Client: My target is a DUF4180 domain-containing protein from Actinomycetes, with this sequence: MSVFVNSQALRSVQDAIDLIGDASYWHQASWVAVRVEDLPAEFFVLSSGVAGEIVQKFAQYGMGLAVVGDVSSYEVSSTPFRDWVRESNRGWQLWFVADVEALEQKRRETGR

The starting design is a 78-residue minibinder: VNKTKEQRREIFKRLQRFDLEMFMQVVKAQKAVRELKEAGASEEEIEAAIEEYRQALREAGRSEEEIEEAASIVREAA

Co-folded model of the target and the binder:
Amino acid sequence: MSVFVNSQALRSVQDAIDLIGDASYWHQASWVAVRVEDLPAEFFVLSSGVAGEIVQKFAQYGMGLAVVGDVSSYEVSSTPFRDWVRESNRGWQLWFVADVEALEQKRRETGR
Amino acid sequence: VNKTKEQRREIFKRLQRFDLEMFMQVVKAQKAVRELKEAGASEEEIEAAIEEYRQALREAGRSEEEIEEAASIVREAA
Repeated sequence: MSVFVNSQALRSVQDAIDLIGDASYWHQASWVAVRVEDLPAEFFVLSSGVAGEIVQKFAQYGMGLAVVGDVSSYEVSSTPFRDWVRESNRGWQLWFVADVEALEQKRRETGR
Repeated sequence: VNKTKEQRREIFKRLQRFDLEMFMQVVKAQKAVRELKEAGASEEEIEAAIEEYRQALREAGRSEEEIEEAASIVREAA
């Protein structure tokens, strides 16, 4: 099982769907790492519904999504977002990690 | 992958019609066929692997329509 490291901007849910197909079917990865700056700004605004929709798509295909980078500014400015990061990191479908090495470490620790 | 982005998207659209269990089986089969091709397996060996996959899906209760579509995708994508 492997990690697909995304390097393209995701501007829409359709871009996320394309990424899922490439990572899962074409590269047989079980996790996709996406940088904070490559996600649409609406991802970090929970009321937009964008994060929920994208995460649901990853879950639909048995894929883990790792958001890589610093989200502390969003956490400071939004208690719901901070709570969501905490709850997500306790699960096994969406992780917020500092970098790809941290992702690999968390995968080893959890067996995911 | 020797497919264009457009080709990959079109194949994935076909896969989106399957439930998760079926999707995971197709991913596993495509990986197995690709590994056989990379190891230099003959066309006969590859077709035998696809037939074994089709039988496994049949035993799991999948419709012939789903089985044929899955096999077609695996052949096309591998």

How does it sit on the target?

Consultant: The structures and effects I describe are computed predictions, plausible but not confirmed by measurement. The binder meets a mostly helical patch, chiefly through its first two helices. In helix 1, R8 and R9 form salt bridges with the target's D22 and D18, respectively, while F12 lies across the target's I17, I20, G21 and Y61. From helix 2, L20 and F23 also meet that tyrosine.

The target's Y25 is surrounded by the binder's L15, V27, Q30 and A77, and its neighbour W26 by the binder's V1, K3, R8, I11 and A77. The binder's Q30, K31 and R34 reach Q28 in a target loop. Each mutant is built on the best design so far, the baseline, and compared with it.

Client: What does F23M do in helix 2?

Consultant: It is predicted to diminish binding. F23 rests against the target's S24 and Y61, and with methionine the binder has no reliable placement. A flexible chain may be a poor substitute for the broad, rigid ring. F23 stays.

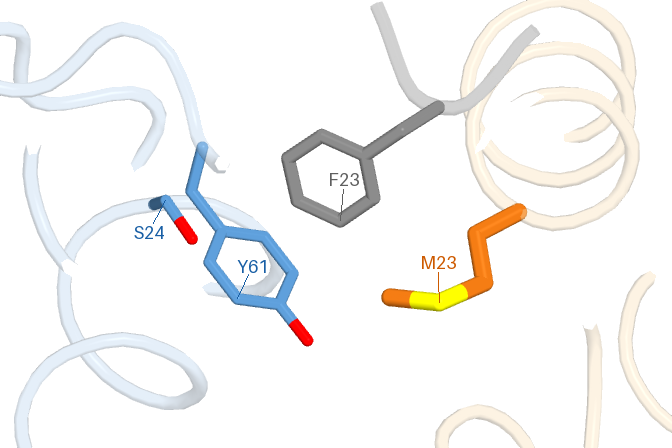
F23M beside the target's S24 and Y61, with the old side chain gray, the new one orange and target residues blue. Throughout, dashed lines are the polar contacts of just the one model drawn; the description keeps to bonds found in a majority of the models.

Client: And M24Q with K31G, in the same helix?

Consultant: Predicted affinity is higher, and this mutant becomes the baseline. Binder position 24 has no lasting target contact either way, while glycine at 31 gives up most of lysine's contact with the target's Q28. Elsewhere, Q16 now meets the target's Y61, V27 meets the target's S24, and I73 gains a backbone hydrogen bond to the target's Y25. The binder may settle more snugly, though neither change can be credited alone.

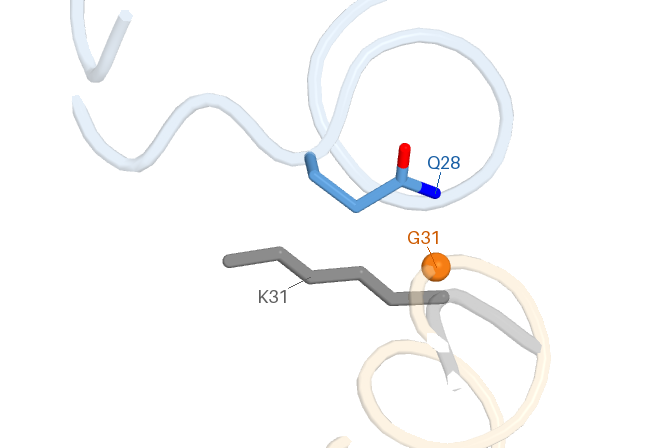
K31G with the target's Q28.

Client: What about F12Q in helix 1?

Consultant: Predicted affinity is far lower, so F12 stays. Its ring covers the target's I17, I20, G21 and Y61, whereas the mutant finds no convincing fit. Polar glutamine probably cannot cover that greasy patch, where glycine leaves room for a large side chain.

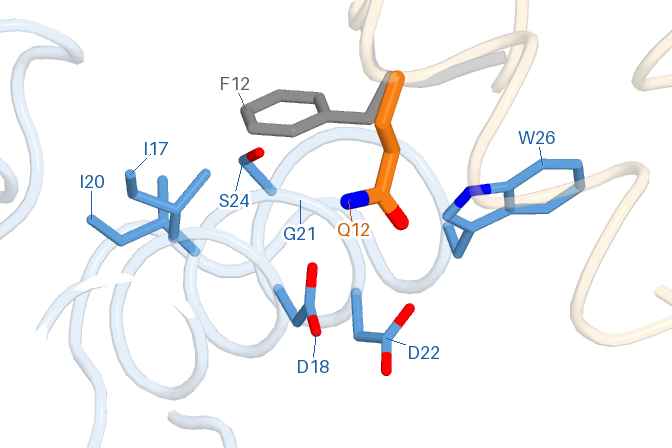
F12Q laid onto the earlier design's pose, with target residues including I17, I20 and G21.

Client: How do R9Q and V27I fare together?

Consultant: They are predicted to diminish binding sharply, and neither is kept. In the baseline, R9 pairs with the target's D18, and V27 sits against the target's S24 and Y25. The mutant's position is uncertain. Lost charge, added bulk or both could be responsible.

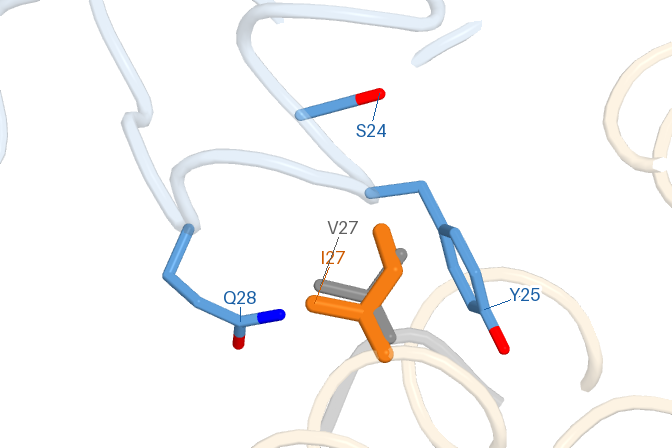
V27I near the target's S24, Y25 and Q28.

Client: What happens with V1Q and Q16F?

Consultant: Predicted affinity is lower, so the baseline stands. The binder's first residue still touches the target's W26. In helix 1, Q16 hydrogen-bonds to the target's Y61; F16 makes a backbone hydrogen bond there and spreads onto the target's I17, I20 and G21. Meanwhile, F12 leaves the target's I17, I20 and Y61 for D22 and Y25. The two binder rings may compete for one patch, although V1Q could also contribute.

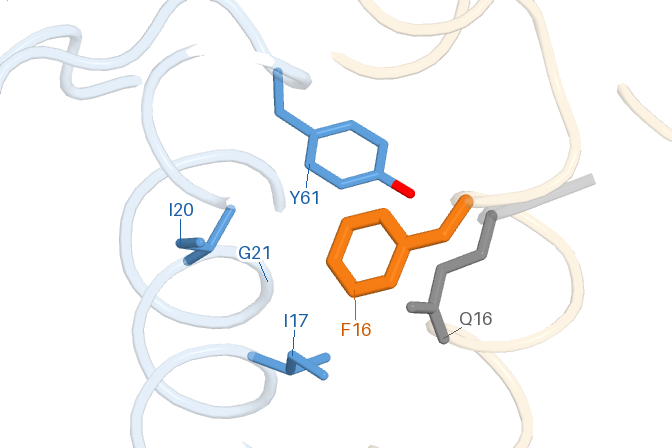
Q16F with the target's I17, I20, G21 and Y61.

Client: What does R9W do in helix 1?

Consultant: It is predicted to diminish binding greatly and is dropped. Arginine forms a salt bridge with the target's D18, and with tryptophan no dependable complex emerges. A bulky neutral ring cannot supply the positive charge, which likely explains the loss.

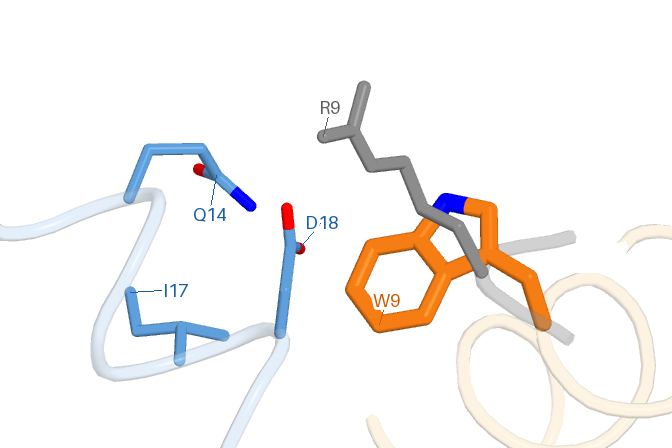
R9W near the target's Q14, I17 and D18.

Client: And R9Y?

Consultant: Predicted affinity is again far lower, and R9 stays. Tyrosine could in principle hydrogen-bond to the target's D18, yet this binder cannot be placed with confidence either. A hydroxyl seems no replacement for the salt bridge.

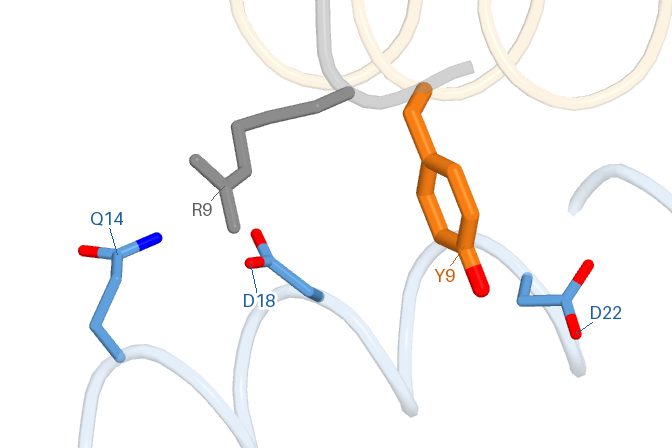
R9Y near the target's Q14, D18 and D22.

Client: What about V1S, at the N-terminus?

Consultant: It is predicted to boost binding and joins the baseline. Valine leans on the target's W26, while serine only grazes it. A small polar residue may suit a loose chain end, but the contacts do not explain the gain.

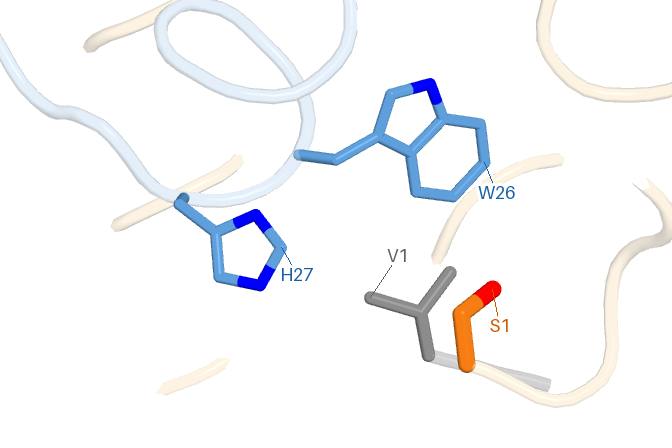
V1S with the target's W26 and H27.

Client: How does K5R fare in helix 1?

Consultant: Predicted affinity is about the same, so K5 remains. Lysine hardly reaches the target's D18, while arginine forms salt bridges with the target's D15 and D18. Such pairs may gain little once the costs of shedding water and fixing a flexible side chain are paid.

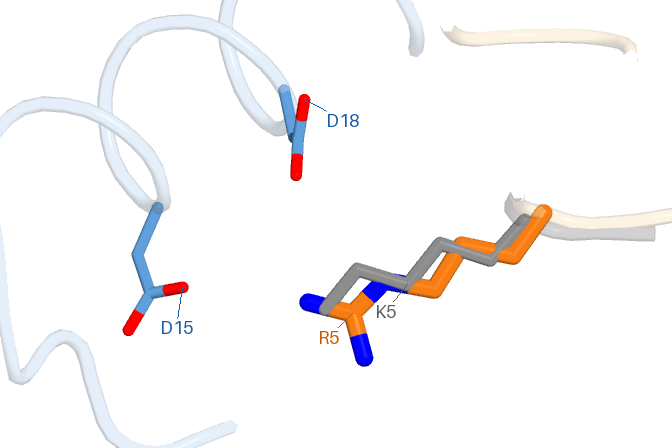
K5R with the target's D15 and D18.

Client: And R34E in helix 2 with A77I in helix 4?

Consultant: The pair is predicted to diminish binding and is not kept. R34 hydrogen-bonds to the target's Q28 and W26 backbone, while glutamate holds no stable contact. A77 nestles against the target's Y25 and W26, which the larger isoleucine only brushes. The charge reversal, the bulk or both may be at fault.

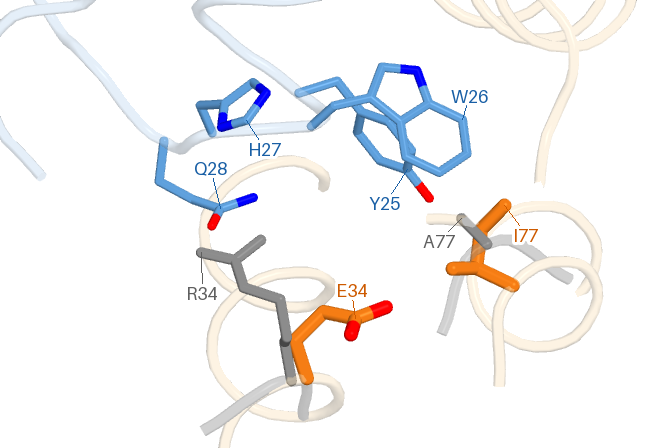
A77I and R34E with the target's Y25, W26, H27 and Q28.

Client: What does K3L do in the opening loop?

Consultant: Predicted affinity is much lower, so K3 stays. Both side chains lie against the target's W26, and the binder's Q30 even gains a hydrogen bond to the target's Y25, so the contacts offer no clear cause. Lysine's charge might be favorable near the tryptophan ring and the acidic target helix.

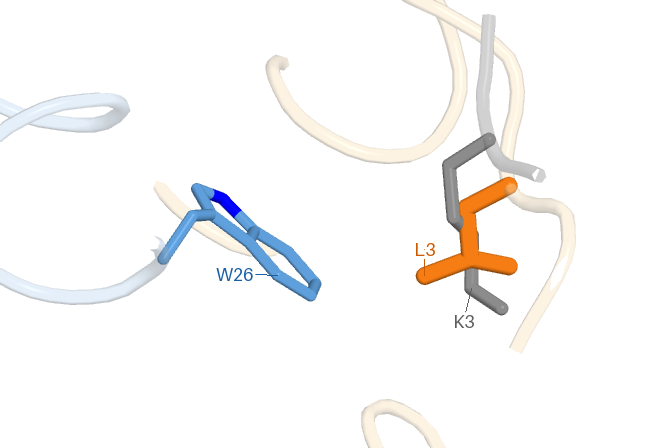
K3L beside the target's W26.

Client: What about R34H?

Consultant: Predicted binding is essentially unchanged, and the baseline keeps R34. Histidine loses the hydrogen bonds to the target's W26 backbone and Q28, while the binder's Q30 gains one to the target's Y25. Arginine's bonds appear dispensable or easily offset, so their loss alone may not explain the result of R34E with A77I.

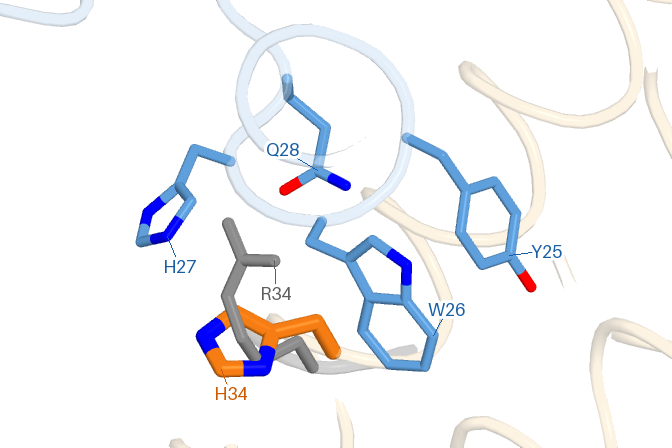
R34H near the target's Y25, W26, H27 and Q28.

Client: How does Q30M fare in helix 2?

Consultant: It is predicted to diminish binding substantially and is set aside. Methionine touches the target's Y25 as glutamine does, while the binder's R34 loses its hydrogen bond to the target's Q28 and leans on the target's W26. These modest shifts do not account for so large a drop.

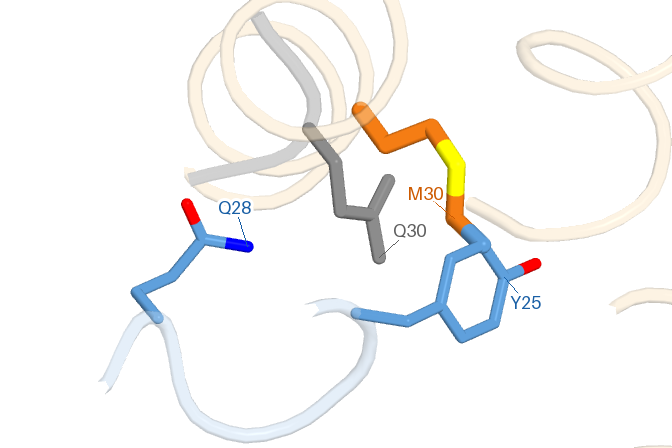
Q30M with the target's Y25 and Q28.

Client: And R9H combined with F23M?

Consultant: Predicted affinity is far lower, and neither change is kept. They alter the residues that meet the target's D18, S24 and Y61, and no trustworthy arrangement results. F23M is unfavorable alone in the starting design, and histidine is mostly uncharged at neutral pH, so both may contribute.

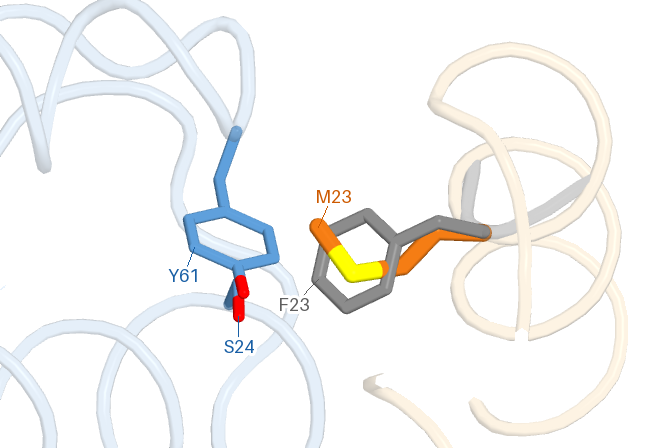
F23M laid onto the earlier design's pose, beside the target's S24 and Y61.

Client: What does Q16L do in helix 1?

Consultant: It is predicted to diminish binding severely, so Q16 stays. Glutamine both touches and hydrogen-bonds to the target's Y61, and with leucine the binder's placement becomes unclear. Leucine is similar in size but has no polar tip, which suggests that the hydrogen bond matters.

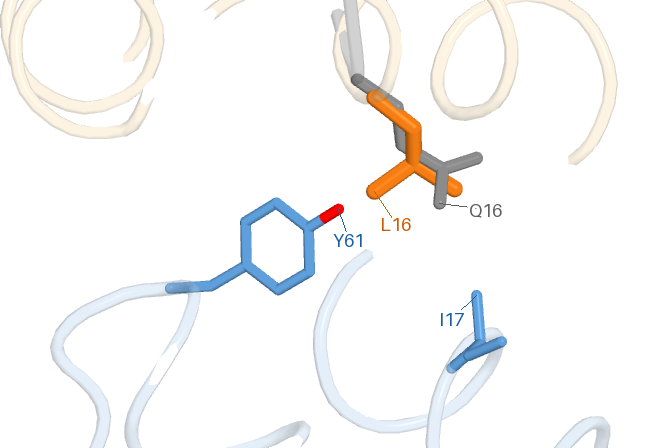
Q16L near the target's I17 and Y61.

Client: What about Q30I?

Consultant: It is predicted to boost binding greatly, and this mutant becomes the baseline. Isoleucine keeps glutamine's contact with the target's Y25. That tyrosine gains contact with the binder's F12 and a backbone hydrogen bond with the binder's R8. V27 trades its packing against the target's S24 and Q28 for a backbone hydrogen bond to Q28, and I11 leaves the target's W26.

Since methionine fares poorly here, hydrophobicity alone is not the explanation. Isoleucine's compact, branched shape may seat the tyrosine better between the binder's helices.

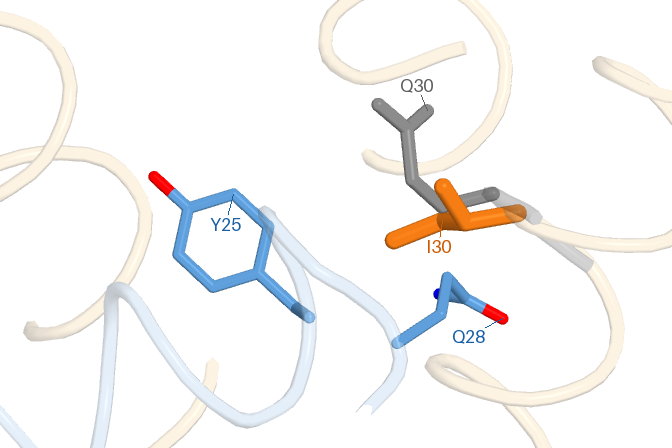
Q30I with the target's Y25 and Q28.

Client: How does L20H fare in helix 2?

Consultant: Predicted affinity is much lower, so L20 stays. Histidine keeps leucine's contact with the target's Y61 and adds a hydrogen bond to the target's Q60 backbone, while the binder's Q24 adds one to the target's Y61 backbone. These bonds may not repay the cost of partly burying a polar ring in place of leucine.

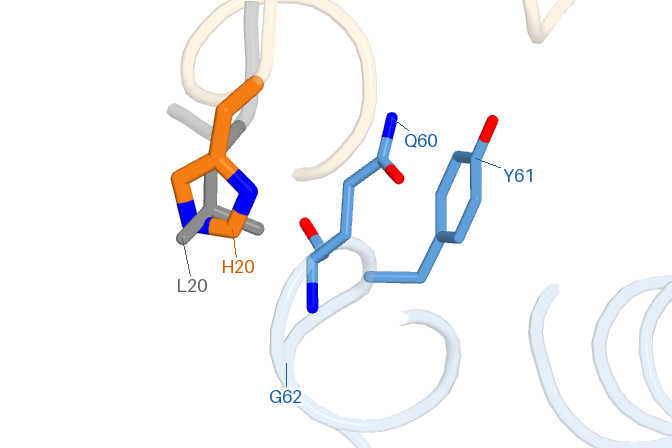
L20H with the target's Q60, Y61 and G62.

Client: And K3F with A77Q?

Consultant: Together they are predicted to diminish binding sharply, and the baseline stands. There, K3 lies against the target's W26 and A77 against the target's Y25; the mutant has no well-defined fit. Losing the charge at 3 or crowding position 77 would agree with earlier mutants, but the effects cannot be separated.

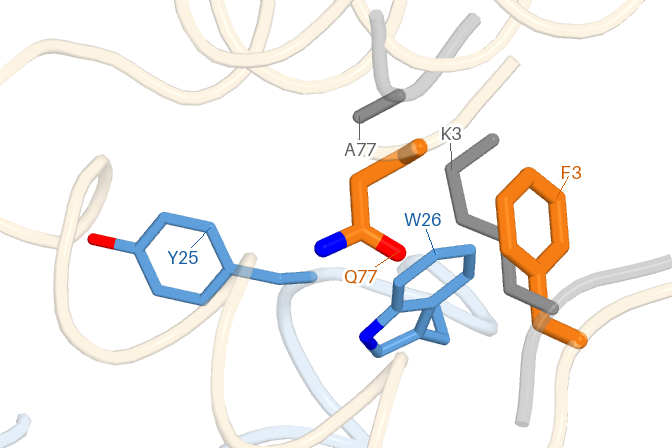
K3F and A77Q near the target's Y25 and W26.

Client: What does F12Y do?

Consultant: Predicted affinity is far lower, and F12 is retained. Tyrosine still covers the target's I17, I20, G21 and Y25 but loses the target's Y61. The added hydroxyl may be hard to accommodate, and as with glutamine, polarity seems unwelcome on this patch.

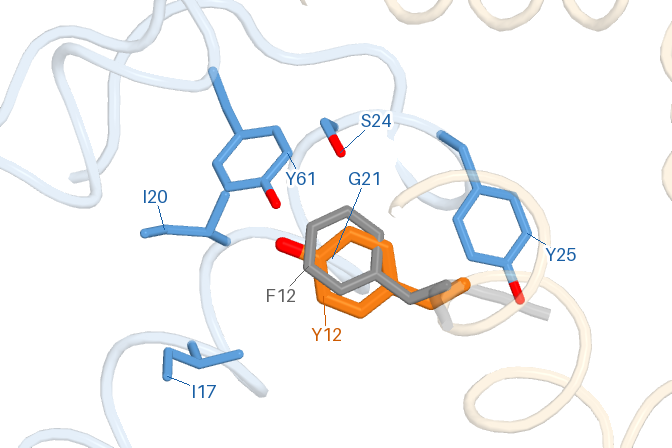
F12Y among the target's I17, I20, G21, S24, Y25 and Y61.

Client: Which design is best overall?

Consultant: The one carrying V1S, M24Q, Q30I and K31G. Its predicted affinity is far higher than the starting design's, and its interface is modelled with confidence. Its sequence is: SNKTKEQRREIFKRLQRFDLEMFQQVVKAIGAVRELKEAGASEEEIEAAIEEYRQALREAGRSEEEIEEAASIVREAA

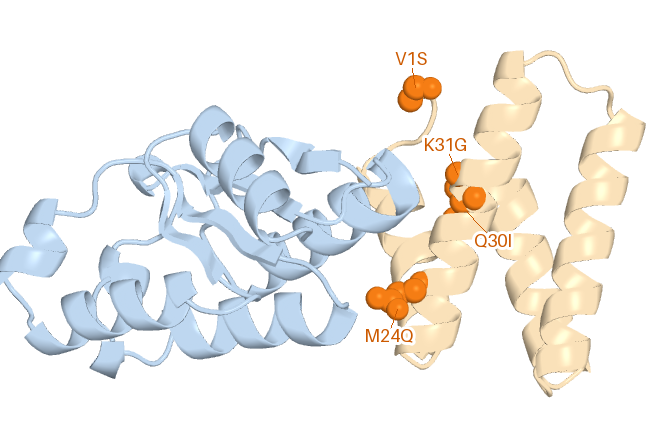
The whole final complex, with the target pale blue, the binder pale orange and side chains that differ from the start as orange spheres.

Client: So what does this target want from a binder?

Consultant: The predictions favor a nonpolar centre, with phenylalanine at binder position 12 over the target's I17, I20 and G21, and the binder's L20 and F23 beside the target's Y61. Around the target's Y25, they favor branched isoleucine at 30, accompanied by the binder's I11, L15, V27 and A77. Larger residues at 27 and 77 look risky, though that evidence comes only from paired changes.

The favored polar residues are arginine at 9 for the target's D18, glutamine at 16 for the target's Y61 and lysine at 3 by the target's W26. The binder's R8 pairs with the target's D22, although no mutant tests it. At the binder's edges, serine at 1 and the combination of Q24 and G31 are preferred, while position 5 tolerates arginine and 34 tolerates histidine.

The predictions argue against polar groups at binder positions 12 and 20, neutral residues at 3 and 9, nonpolar ones at 16, and methionine at 23 or 30. Extra hydrogen bonds or salt bridges do not by themselves raise predicted affinity; a side chain's shape and polarity also need to suit the surface it meets.